The binder covered one face of a β-sheet, together with the loops at its edges, on a lipid/polyisoprenoid-binding YceI-like domain-containing protein from Bacteroidota. Hydrophobic and polar side chains mingled on this surface, with several lysines around its rim.

Target sequence: MNNEKIFKSMKKKFYILIIFAFTSNVAISQMYKANSGMVRFFSEATIENIEATSKRVSSILNTKTKQIVFQIPITGFDFDKDLMKEHFNENYLESEKYPKGTFSGKIIEDIDYTEDGKYTATAKGTLKIHGIEKERTIKGTITIKDGVISLLGKFYVVLQDHKVKIPKILFSNIAEKVEVTIKVTYKPYVKK

Starting binder, a 126-residue nanobody: QVQLQESGGGLVMTGGSLRLSCAVSGRTSSIFAMAWFRQAPGKEREFVSGMILAYGFPYSADSVKDRFTISRDKTKNTVYLQMNSLKPEDTAVYYCAADTSYSLLDIDEEQRFAYWGQGTQVTVSS

Computed backbone of the complex, before any changes:
């Protein structure tokens, strides 16, 4: 048996093992928080569409417990018209009394957040709007690319379920159902 | 006003277990999150583990996430810290703290927590 050949083989395997072990020691966070976010609601109507967008999105994700939480300030929604923003906050959502829309739930799927890919993510939990809680199952997509976690969700909210009343004279023939789109990019929850 | 009382500290051998309790009294409905912090001699107080009560959402420092578990008994207004596989470096005074800010920002920061207990000593011997 040639000792030099065995020794060189062991060095090569040891070097490969060291490189693999070093890359395996890259910190994998259990906790993630929103780095950027956008939530938009939209209702198609026969006369005038209703639309508002906010970039004020707070969210945390625990990949071990599979729990996800959102808090979205109602005052953060932008409208084309300032008067609509005023009515939305004062009359429809009553944002002084109910300052945030919230969702708290669990993602049903077992997602490997260390593996790049596009995954179905189904969140089951409680949606609270206008102080009214409703149990919801919301389907979306989690995309993992180079350690960056992104979420896209689309779902409907029935305004009547949350006791949100919009005068018909302002929105003739408006469906009382709005489509919500939420997009979030997460970063690890960095500790001090 | 919120009042916090820790219990369950003591002396334990390396590899042992302890369960800390934090009894909460007063205006408990105002509490958004509960957390445990610890301070070893000559060190700054550091976050250990917490729970956002409204969402049942636990979160822990990476250094303890595999050994410590936070839980809650809603009927007794009590939060627990189950500490397993204890090490000498876990020796510290452990404090229970309560937060009323209703925010997801900086949930592990000491300054968020308005109410604090007196602390309980945990000593892990070789």
């Amino acid at each position: 048996m040639n000792n030099e050949k065995i020794f060189k083989s062991m060095k090569k395997k040891f070097y490969i093992l060291i490189i693999f072990a070093f890359t395996s020691n890259v910190a994998i966070s259990q906790m993630y928080k929103a780095n950027s976010g956008m939530v938009r609601f939209f209702s198609e109507a026969t006369i005038e569409n209703i639309e508002a967008t906010s970039k004020r999105v707070s969210s945390i994700l625990n990949t071990k417990t599979k729990q996800i939480v959102f808090q979205i300030p109602i005052t953060g929604f932008d409208f084309d018209k300032d008067l609509m923003k005023e009515h939305f906050n004062e009359n429809y959502l009553e944002s002084e009394k109910y300052p945030k829309g919230t969702f708290s739930g669990k993602i049903i799927e077992d997602i490997d957040y260390t593996e790049d890919g596009k995954y179905t993510a189904t969140a089951k939990g409680t949606l609270k709007i206008h102080g009214i809680e409703k149990e919801r199952t919301i389907k979306g997509t989690i995309t993992i690319k180079d350690g960056v976690i992104s979420l896209l969700g689309k779902f409907y909210v029935v305004l009547q379920d949350h006791k949100v009343k919009i005068p018909k004279i302002l929105f003739s023939n408006i469906a009382e159902k709005v489509e919500v789109t939420i997009k979030v990019t997460y970063k690890p929850y960095v500790k001090k | 006003q919120v009042q916090l009382q820790e219990s369950g500290g003591g002396l334990v051998m390396t590899g042992g277990s302890l369960r800390l309790s934090c009894a909460v009294s007063g205006r408990t409905s105002s509490i958004f999150a509960m957390a445990w912090f610890r301070q070893a001699p000559g060190k700054e107080r550091e976050f250990v583990s917490g729970m956002i009560l409204a969402y049942g959402f636990p979160y822990s420092a990476d250094s303890v996430k595999d050994r410590f578990t936070i839980s809650r008994d809603k009927t007794k207004n009590t939060v627990y810290l189950q500490m397993n596989s204890l090490k000498p470096e876990d020796t510290a005074v452990y404090y229970c703290a309560a937060d009323t800010s209703y925010s997801l920002l900086d949930i592990d920061e000491e300054q968020r927590f308005a109410y604090w207990g007196q602390g309980t000593q945990v000593t892990v011997s070789s």

Residues are numbered sequentially along each chain, not by an antibody convention. Every structure and every verdict on binding was computed, not measured.

In the starting model, the binder's CDR2 laid Tyr55 and Phe57 on the sheet, while CDR3 placed Leu104 beside them and reached toward the target's Tyr189. Each round made replacements in the parent, the best design up to that point, and was judged against it.

The first replacement, p.Phe57Tyr, appeared in the prediction to impair binding severely. The binder's Phe57 had rested among the target's Met31, Ile60, Asn62, Gln67 and Val69, whereas the variant could not be placed with confidence. Tyrosine adds only a hydroxyl, so the site probably lacked either room for that group or a partner to repay its loss of water.

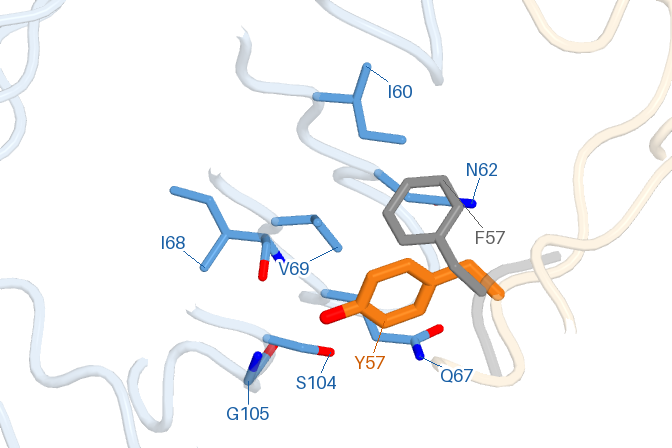
The p.Phe57Tyr variant laid onto the parent's pose near target Ile60, Asn62, Gln67 and Val69, with the old side chain gray, the new one orange and target residues blue. These views use one predicted model apiece and draw its polar contacts as dashes; the discussion ignores those that don't recur across predictions.

Round two evaluated p.Leu104Ala, and the result was a far looser predicted binder than the parent. Leucine had spanned the target's Ser58, Ile60, Val69 and Gln71; with alanine, no reliable arrangement emerged. A methyl group was presumably too short to cover this partly hydrophobic patch.

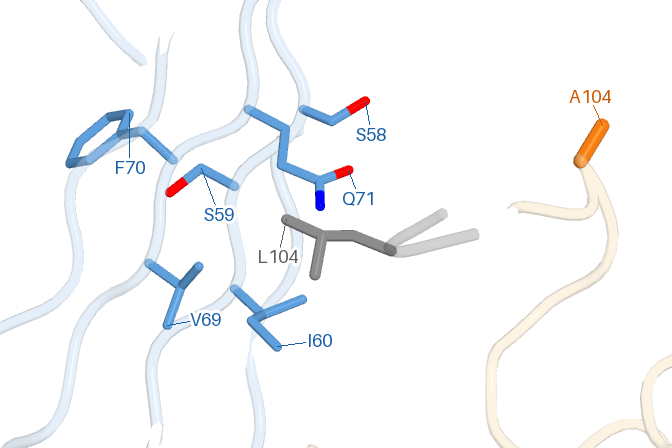
The p.Leu104Ala variant laid onto the parent's pose, with target Ser58, Ile60, Val69 and Gln71.

With p.Tyr102Asp and p.Ser103Asp on the binder, predicted binding rose sharply, and this variant became the parent. Tyr102 had hydrogen-bonded to the target's Lys100 through its backbone. Asp102 kept that bond, formed another from its backbone to the target's Gln71, and made a salt bridge with Lys100. Position 103 only grazed those residues, before and after. Acid beside a lysine plausibly outweighed the contacts lost elsewhere, binder Leu104 with target Val69 and binder Glu109 with target Lys192, although neither replacement could be credited alone.

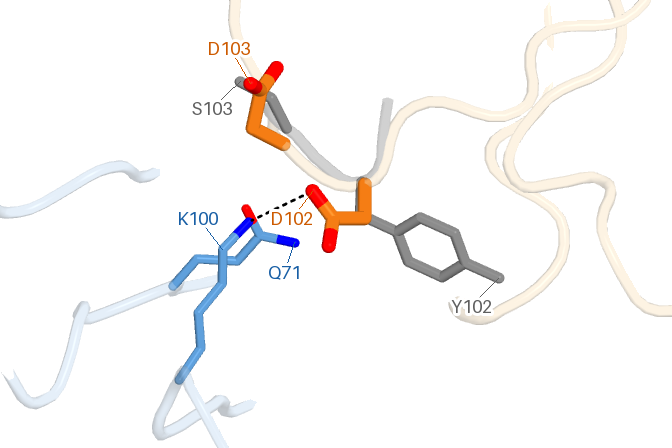
The p.Tyr102Asp and p.Ser103Asp replacements with target Gln71 and Lys100.

In round four, the computed effect of p.Tyr59Phe with p.Ile107Tyr was strongly unfavorable. Phe59, in CDR2, lay against the target's Met31 as tyrosine had. Tyr107, in CDR3, retained the backbone hydrogen bond to the target's Tyr189 but lost isoleucine's packing against it. The bulkier ring may have fitted poorly, though the missing hydroxyl at 59 could also have mattered.

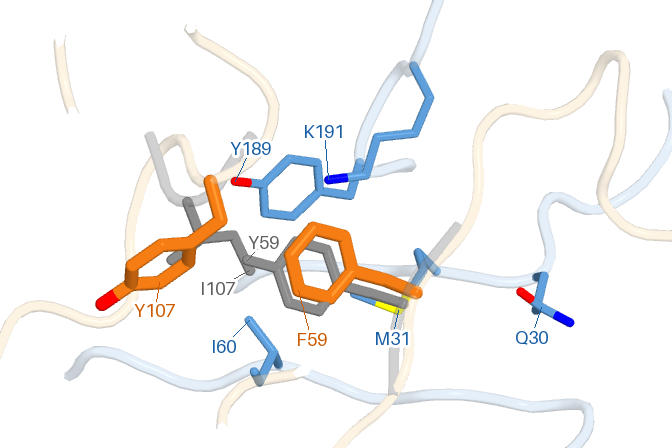
The p.Ile107Tyr and p.Tyr59Phe replacements with target Gln30, Met31, Ile60 and Tyr189.

Set against the parent, a variant carrying p.Tyr55Leu and p.Tyr59Thr was predicted to bind far more weakly. The binder's Tyr55 had lain on the target's Val69 and Ser104 and hydrogen-bonded to its Gln71, while Tyr59 had covered the target's Met31. No dependable complex was found without them. Leucine offers neither a flat ring nor a hydroxyl, and threonine is much shorter than tyrosine, so either loss could have been responsible.

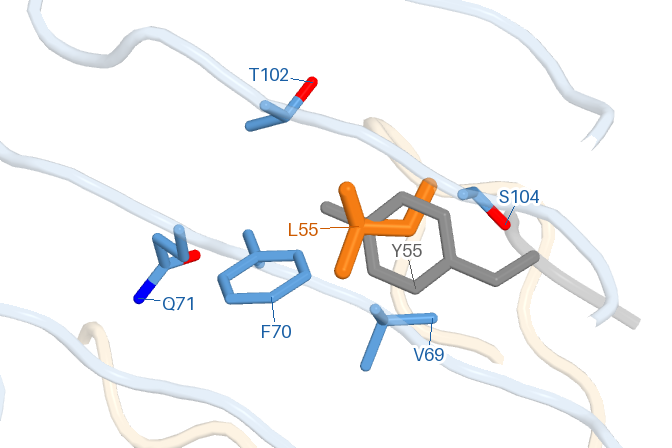
The p.Tyr55Leu replacement with target Val69, Gln71, Thr102 and Ser104.

The pair p.Phe57Ala and p.Ile107Leu appeared to weaken modelled binding greatly. The binder's position became uncertain, leaving no contacts to compare with those of Phe57 on the sheet or Ile107 on the target's Tyr189. Removing the ring probably left a gap over the target's Ile60 and Val69, but this round could not separate the two changes.

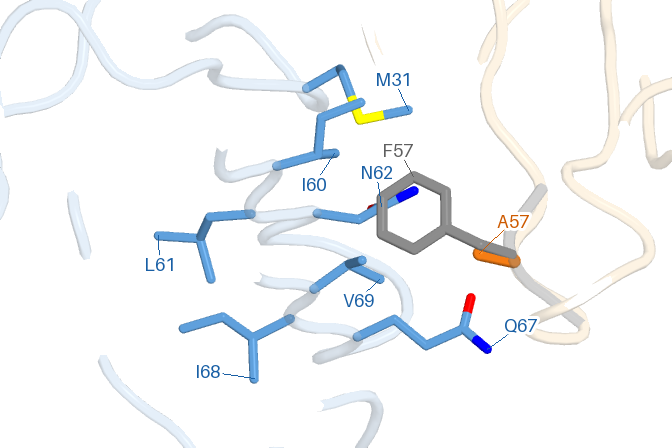
The p.Phe57Ala replacement with target Met31, Ile60, Asn62, Gln67 and Val69.

Round seven tested p.Tyr55Leu with p.Tyr59Met, giving a much looser predicted binder than the parent. Again no trustworthy pose replaced the tyrosines' contacts with the target's Val69, Gln71 and Met31. A longer, hydrophobic side chain at 59 brought no rescue. Suspicion fell on the shared Leu55, although both variants also lacked the ring at 59.

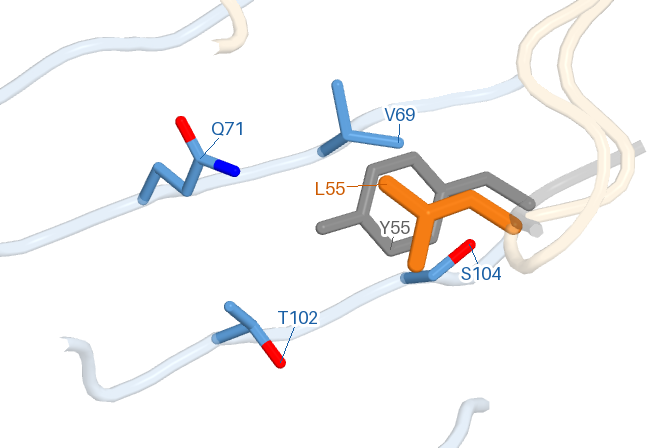
The p.Tyr55Leu replacement of round seven beside target Val69, Gln71 and Ser104.

When the binder carried p.Asp102Gln and p.Asp108Lys, predicted binding fell. Gln102 preserved the backbone hydrogen bonds to the target's Gln71 and Lys100 but, being neutral, gave up the salt bridge. Asp108 had leaned on the target's Tyr189 and Lys191; Lys108 only hydrogen-bonded to the backbone of Tyr189. New polar contacts elsewhere, including a salt bridge from binder Asp106 to target Lys192, did not compensate. Both replacements removed negative charge near target lysines, a likely source of the decline.

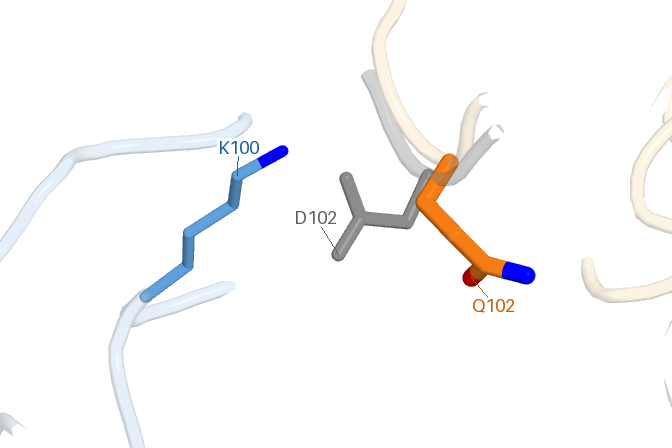
The p.Asp102Gln replacement beside target Lys100.

For p.Phe57Asp with p.Asp108Gln, the predicted effect was highly unfavorable. The variant had no credible placement, so nothing could be seen to replace Phe57's packing on the sheet or Asp108's on the target's Tyr189 and Lys191. Burying a carboxylate against the target's Met31, Ile60 and Val69 would be costly, though the change at 108 may have contributed.

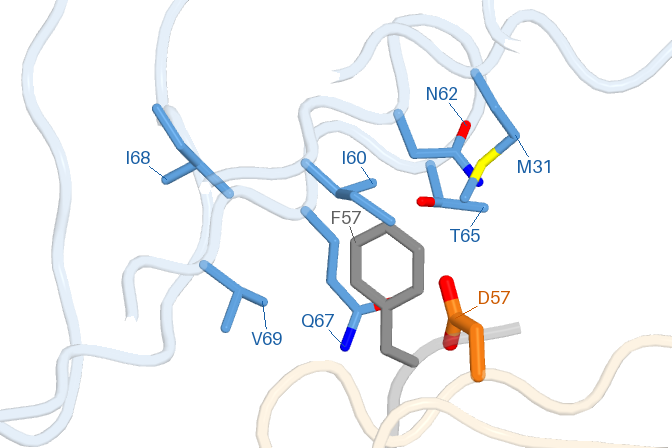
The p.Phe57Asp replacement among target Met31, Ile60, Asn62, Gln67 and Val69.

Compared with the parent, the variant with p.Ala33Arg and p.Pro58Thr was expected to bind more tightly, and it became the new parent. Binder position 33, in CDR1, made no lasting target contact as either residue. Thr58 kept proline's backbone hydrogen bond to the target's Asn62 and added one to its Gln67, while binder Leu104 regained target Val69. Unlike proline, threonine has a backbone NH to donate, which may have helped, but an indirect effect of Arg33 could not be excluded.

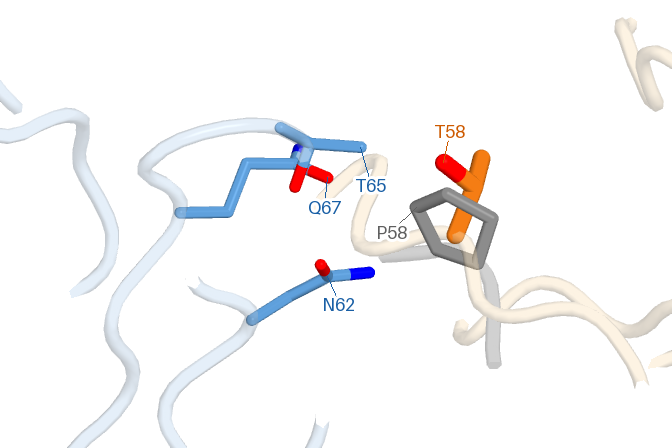
The p.Pro58Thr replacement with target Asn62, Thr65 and Gln67.

On its own, p.Tyr55Arg appeared to damage predicted binding heavily. Tyrosine's packing on the target's Val69 and Ser104 and its hydrogen bond to Gln71 gave way to an unresolved pose. Arginine can donate hydrogen bonds, but it is flexible and charged. Together with the leucine variants, this suggested that the site favored a rigid ring with a polar tip.

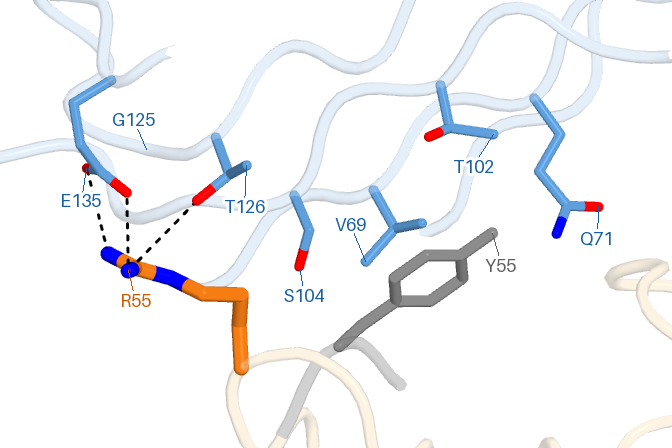
The p.Tyr55Arg replacement with target Val69, Gln71, Thr102 and Ser104.

Round twelve examined p.Asp106Val, which gave a tighter predicted binder and was carried forward as the parent. Asp106 had hydrogen-bonded through its backbone to the target's Tyr189, which valine merely brushed, and the binder's Ile107 lost its equivalent bond. Meanwhile, binder Leu105 settled on target Lys33, binder Asp108 packed on target Lys191, and binder Asp102 engaged target Gln71 through its side chain instead of its backbone. Valine's own contacts did not explain the gain; it may have reshaped CDR3.

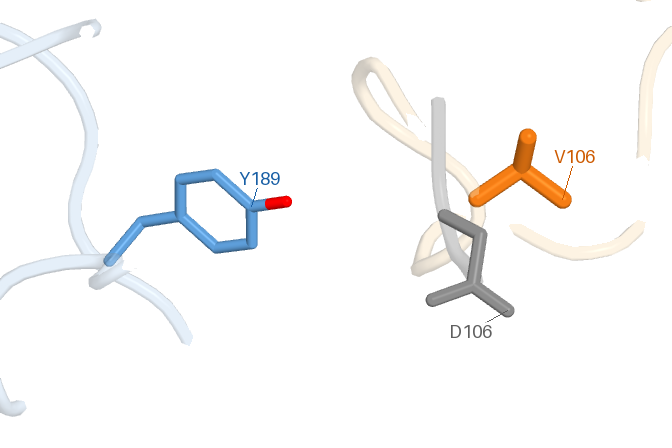
The p.Asp106Val replacement beside target Tyr189.

With p.Leu105Glu on the binder, computed binding went down. Leucine had packed against the target's Lys33, and glutamate formed a salt bridge with it instead, while the binder's Asp102 returned to a backbone bond with the target's Gln71. Lysine has a hydrocarbon stem as well as a charged tip, and covering it was perhaps worth more here than an ion pair competing with water.

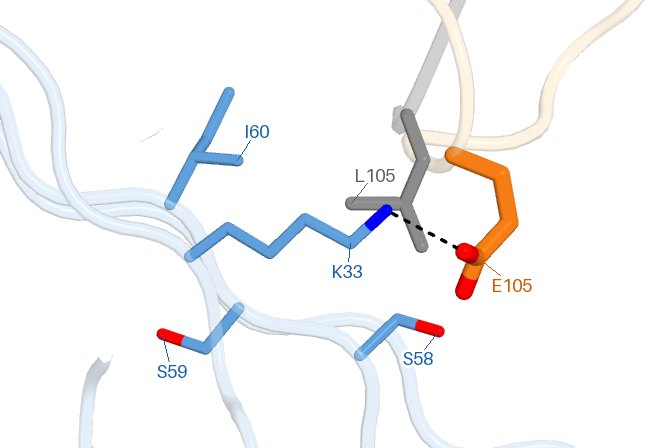
The p.Leu105Glu replacement with target Lys33, Ser58, Ser59 and Ile60.

The modelled effect of p.Glu109Tyr was unfavorable. Glutamate had scarcely reached the target's Tyr189, whereas tyrosine packed on its Lys191. However, the binder's Leu105 left the target's Lys33, and Asp102 lost its side-chain hydrogen bond to the target's Gln71. The new contact may have pulled the loop out of place, or the lost charge may have mattered near the lysines.

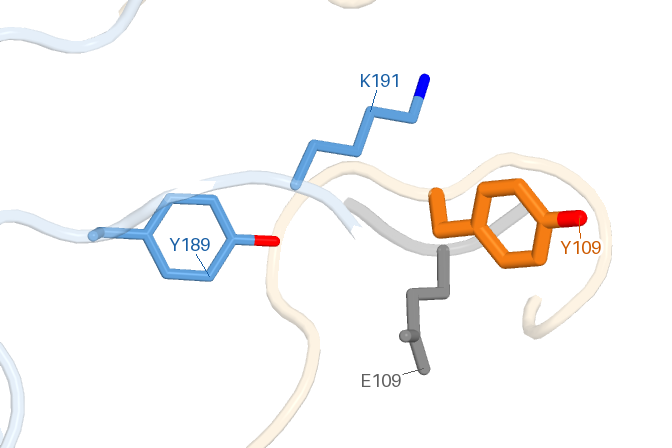
The p.Glu109Tyr replacement with target Tyr189 and Lys191.

Against the parent, the p.Ile107Leu variant was predicted to bind more weakly. Leucine kept isoleucine's packing on the target's Met31 and Tyr189, reached its Ile28 and added a backbone hydrogen bond to Tyr189, yet the binder's Leu105 lost the target's Lys33. Taken with the earlier tyrosine variant, this hinted that isoleucine's β-branched shape suited the loop. The more moderate decline also pointed to p.Phe57Ala as the main cause in round six, although the parents differed.

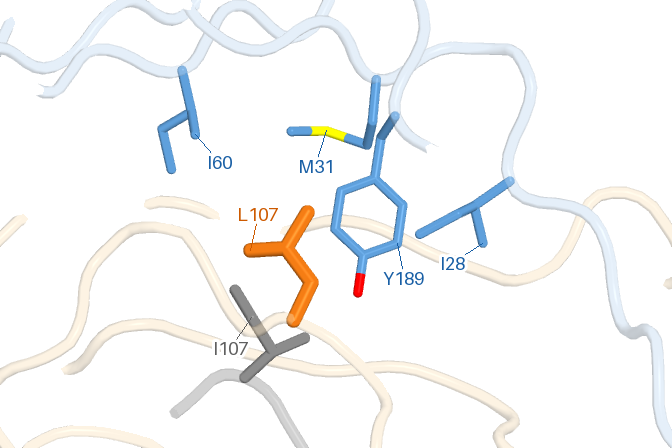
The p.Ile107Leu replacement with target Ile28, Met31, Ile60 and Tyr189.

The best design overall was that of round twelve, carrying p.Ala33Arg, p.Pro58Thr, p.Tyr102Asp, p.Ser103Asp and p.Asp106Val. It had a confidently modelled interface and was predicted to bind far better than the starting nanobody.

Final sequence: QVQLQESGGGLVMTGGSLRLSCAVSGRTSSIFRMAWFRQAPGKEREFVSGMILAYGFTYSADSVKDRFTISRDKTKNTVYLQMNSLKPEDTAVYYCAADTSDDLLVIDEEQRFAYWGQGTQVTVSS

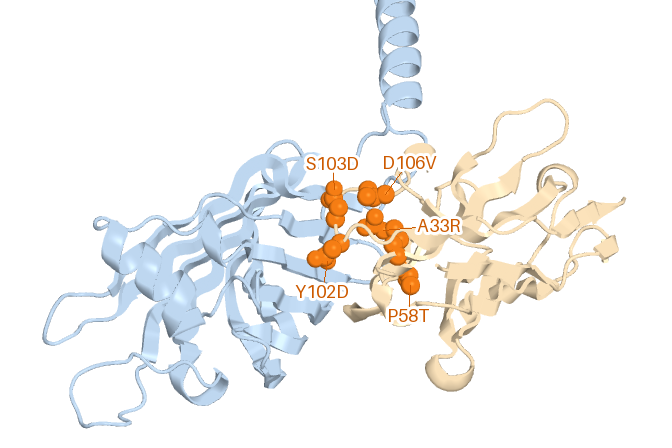
The whole final complex, with the target pale blue, the binder pale orange and side chains that differ from the start as orange spheres.

On this target, the predictions favored a closely fitted core over Met31, Ile60 and Val69. The binder supplied it with an unsubstituted aromatic ring at 57, a full-length aliphatic side chain at 104, and a tyrosine at 55 that also hydrogen-bonded to the target's Gln71. Its Tyr59, never changed alone, and Ile107 extended the cover over Met31, while the backbone at 56 and 58 bonded to the target's Gln67 and Asn62. Untested framework residues, notably Asp62, met the target's loop from Ala27 to Gln30.

At the rim, the favored binder set Asp102 against the target's Lys100 and Asp108 against its Lys191, although neither acid was tested in isolation. It preferred leucine to glutamate at 105, beside the target's Lys33, and valine to aspartate at 106. The predictions argued against shrinking the core side chains, adding a hydroxyl or charge at 57, putting arginine at 55, or stripping acids from 102, 108 and 109. They also cautioned against gaining a contact at one CDR3 position while its neighbors lost theirs.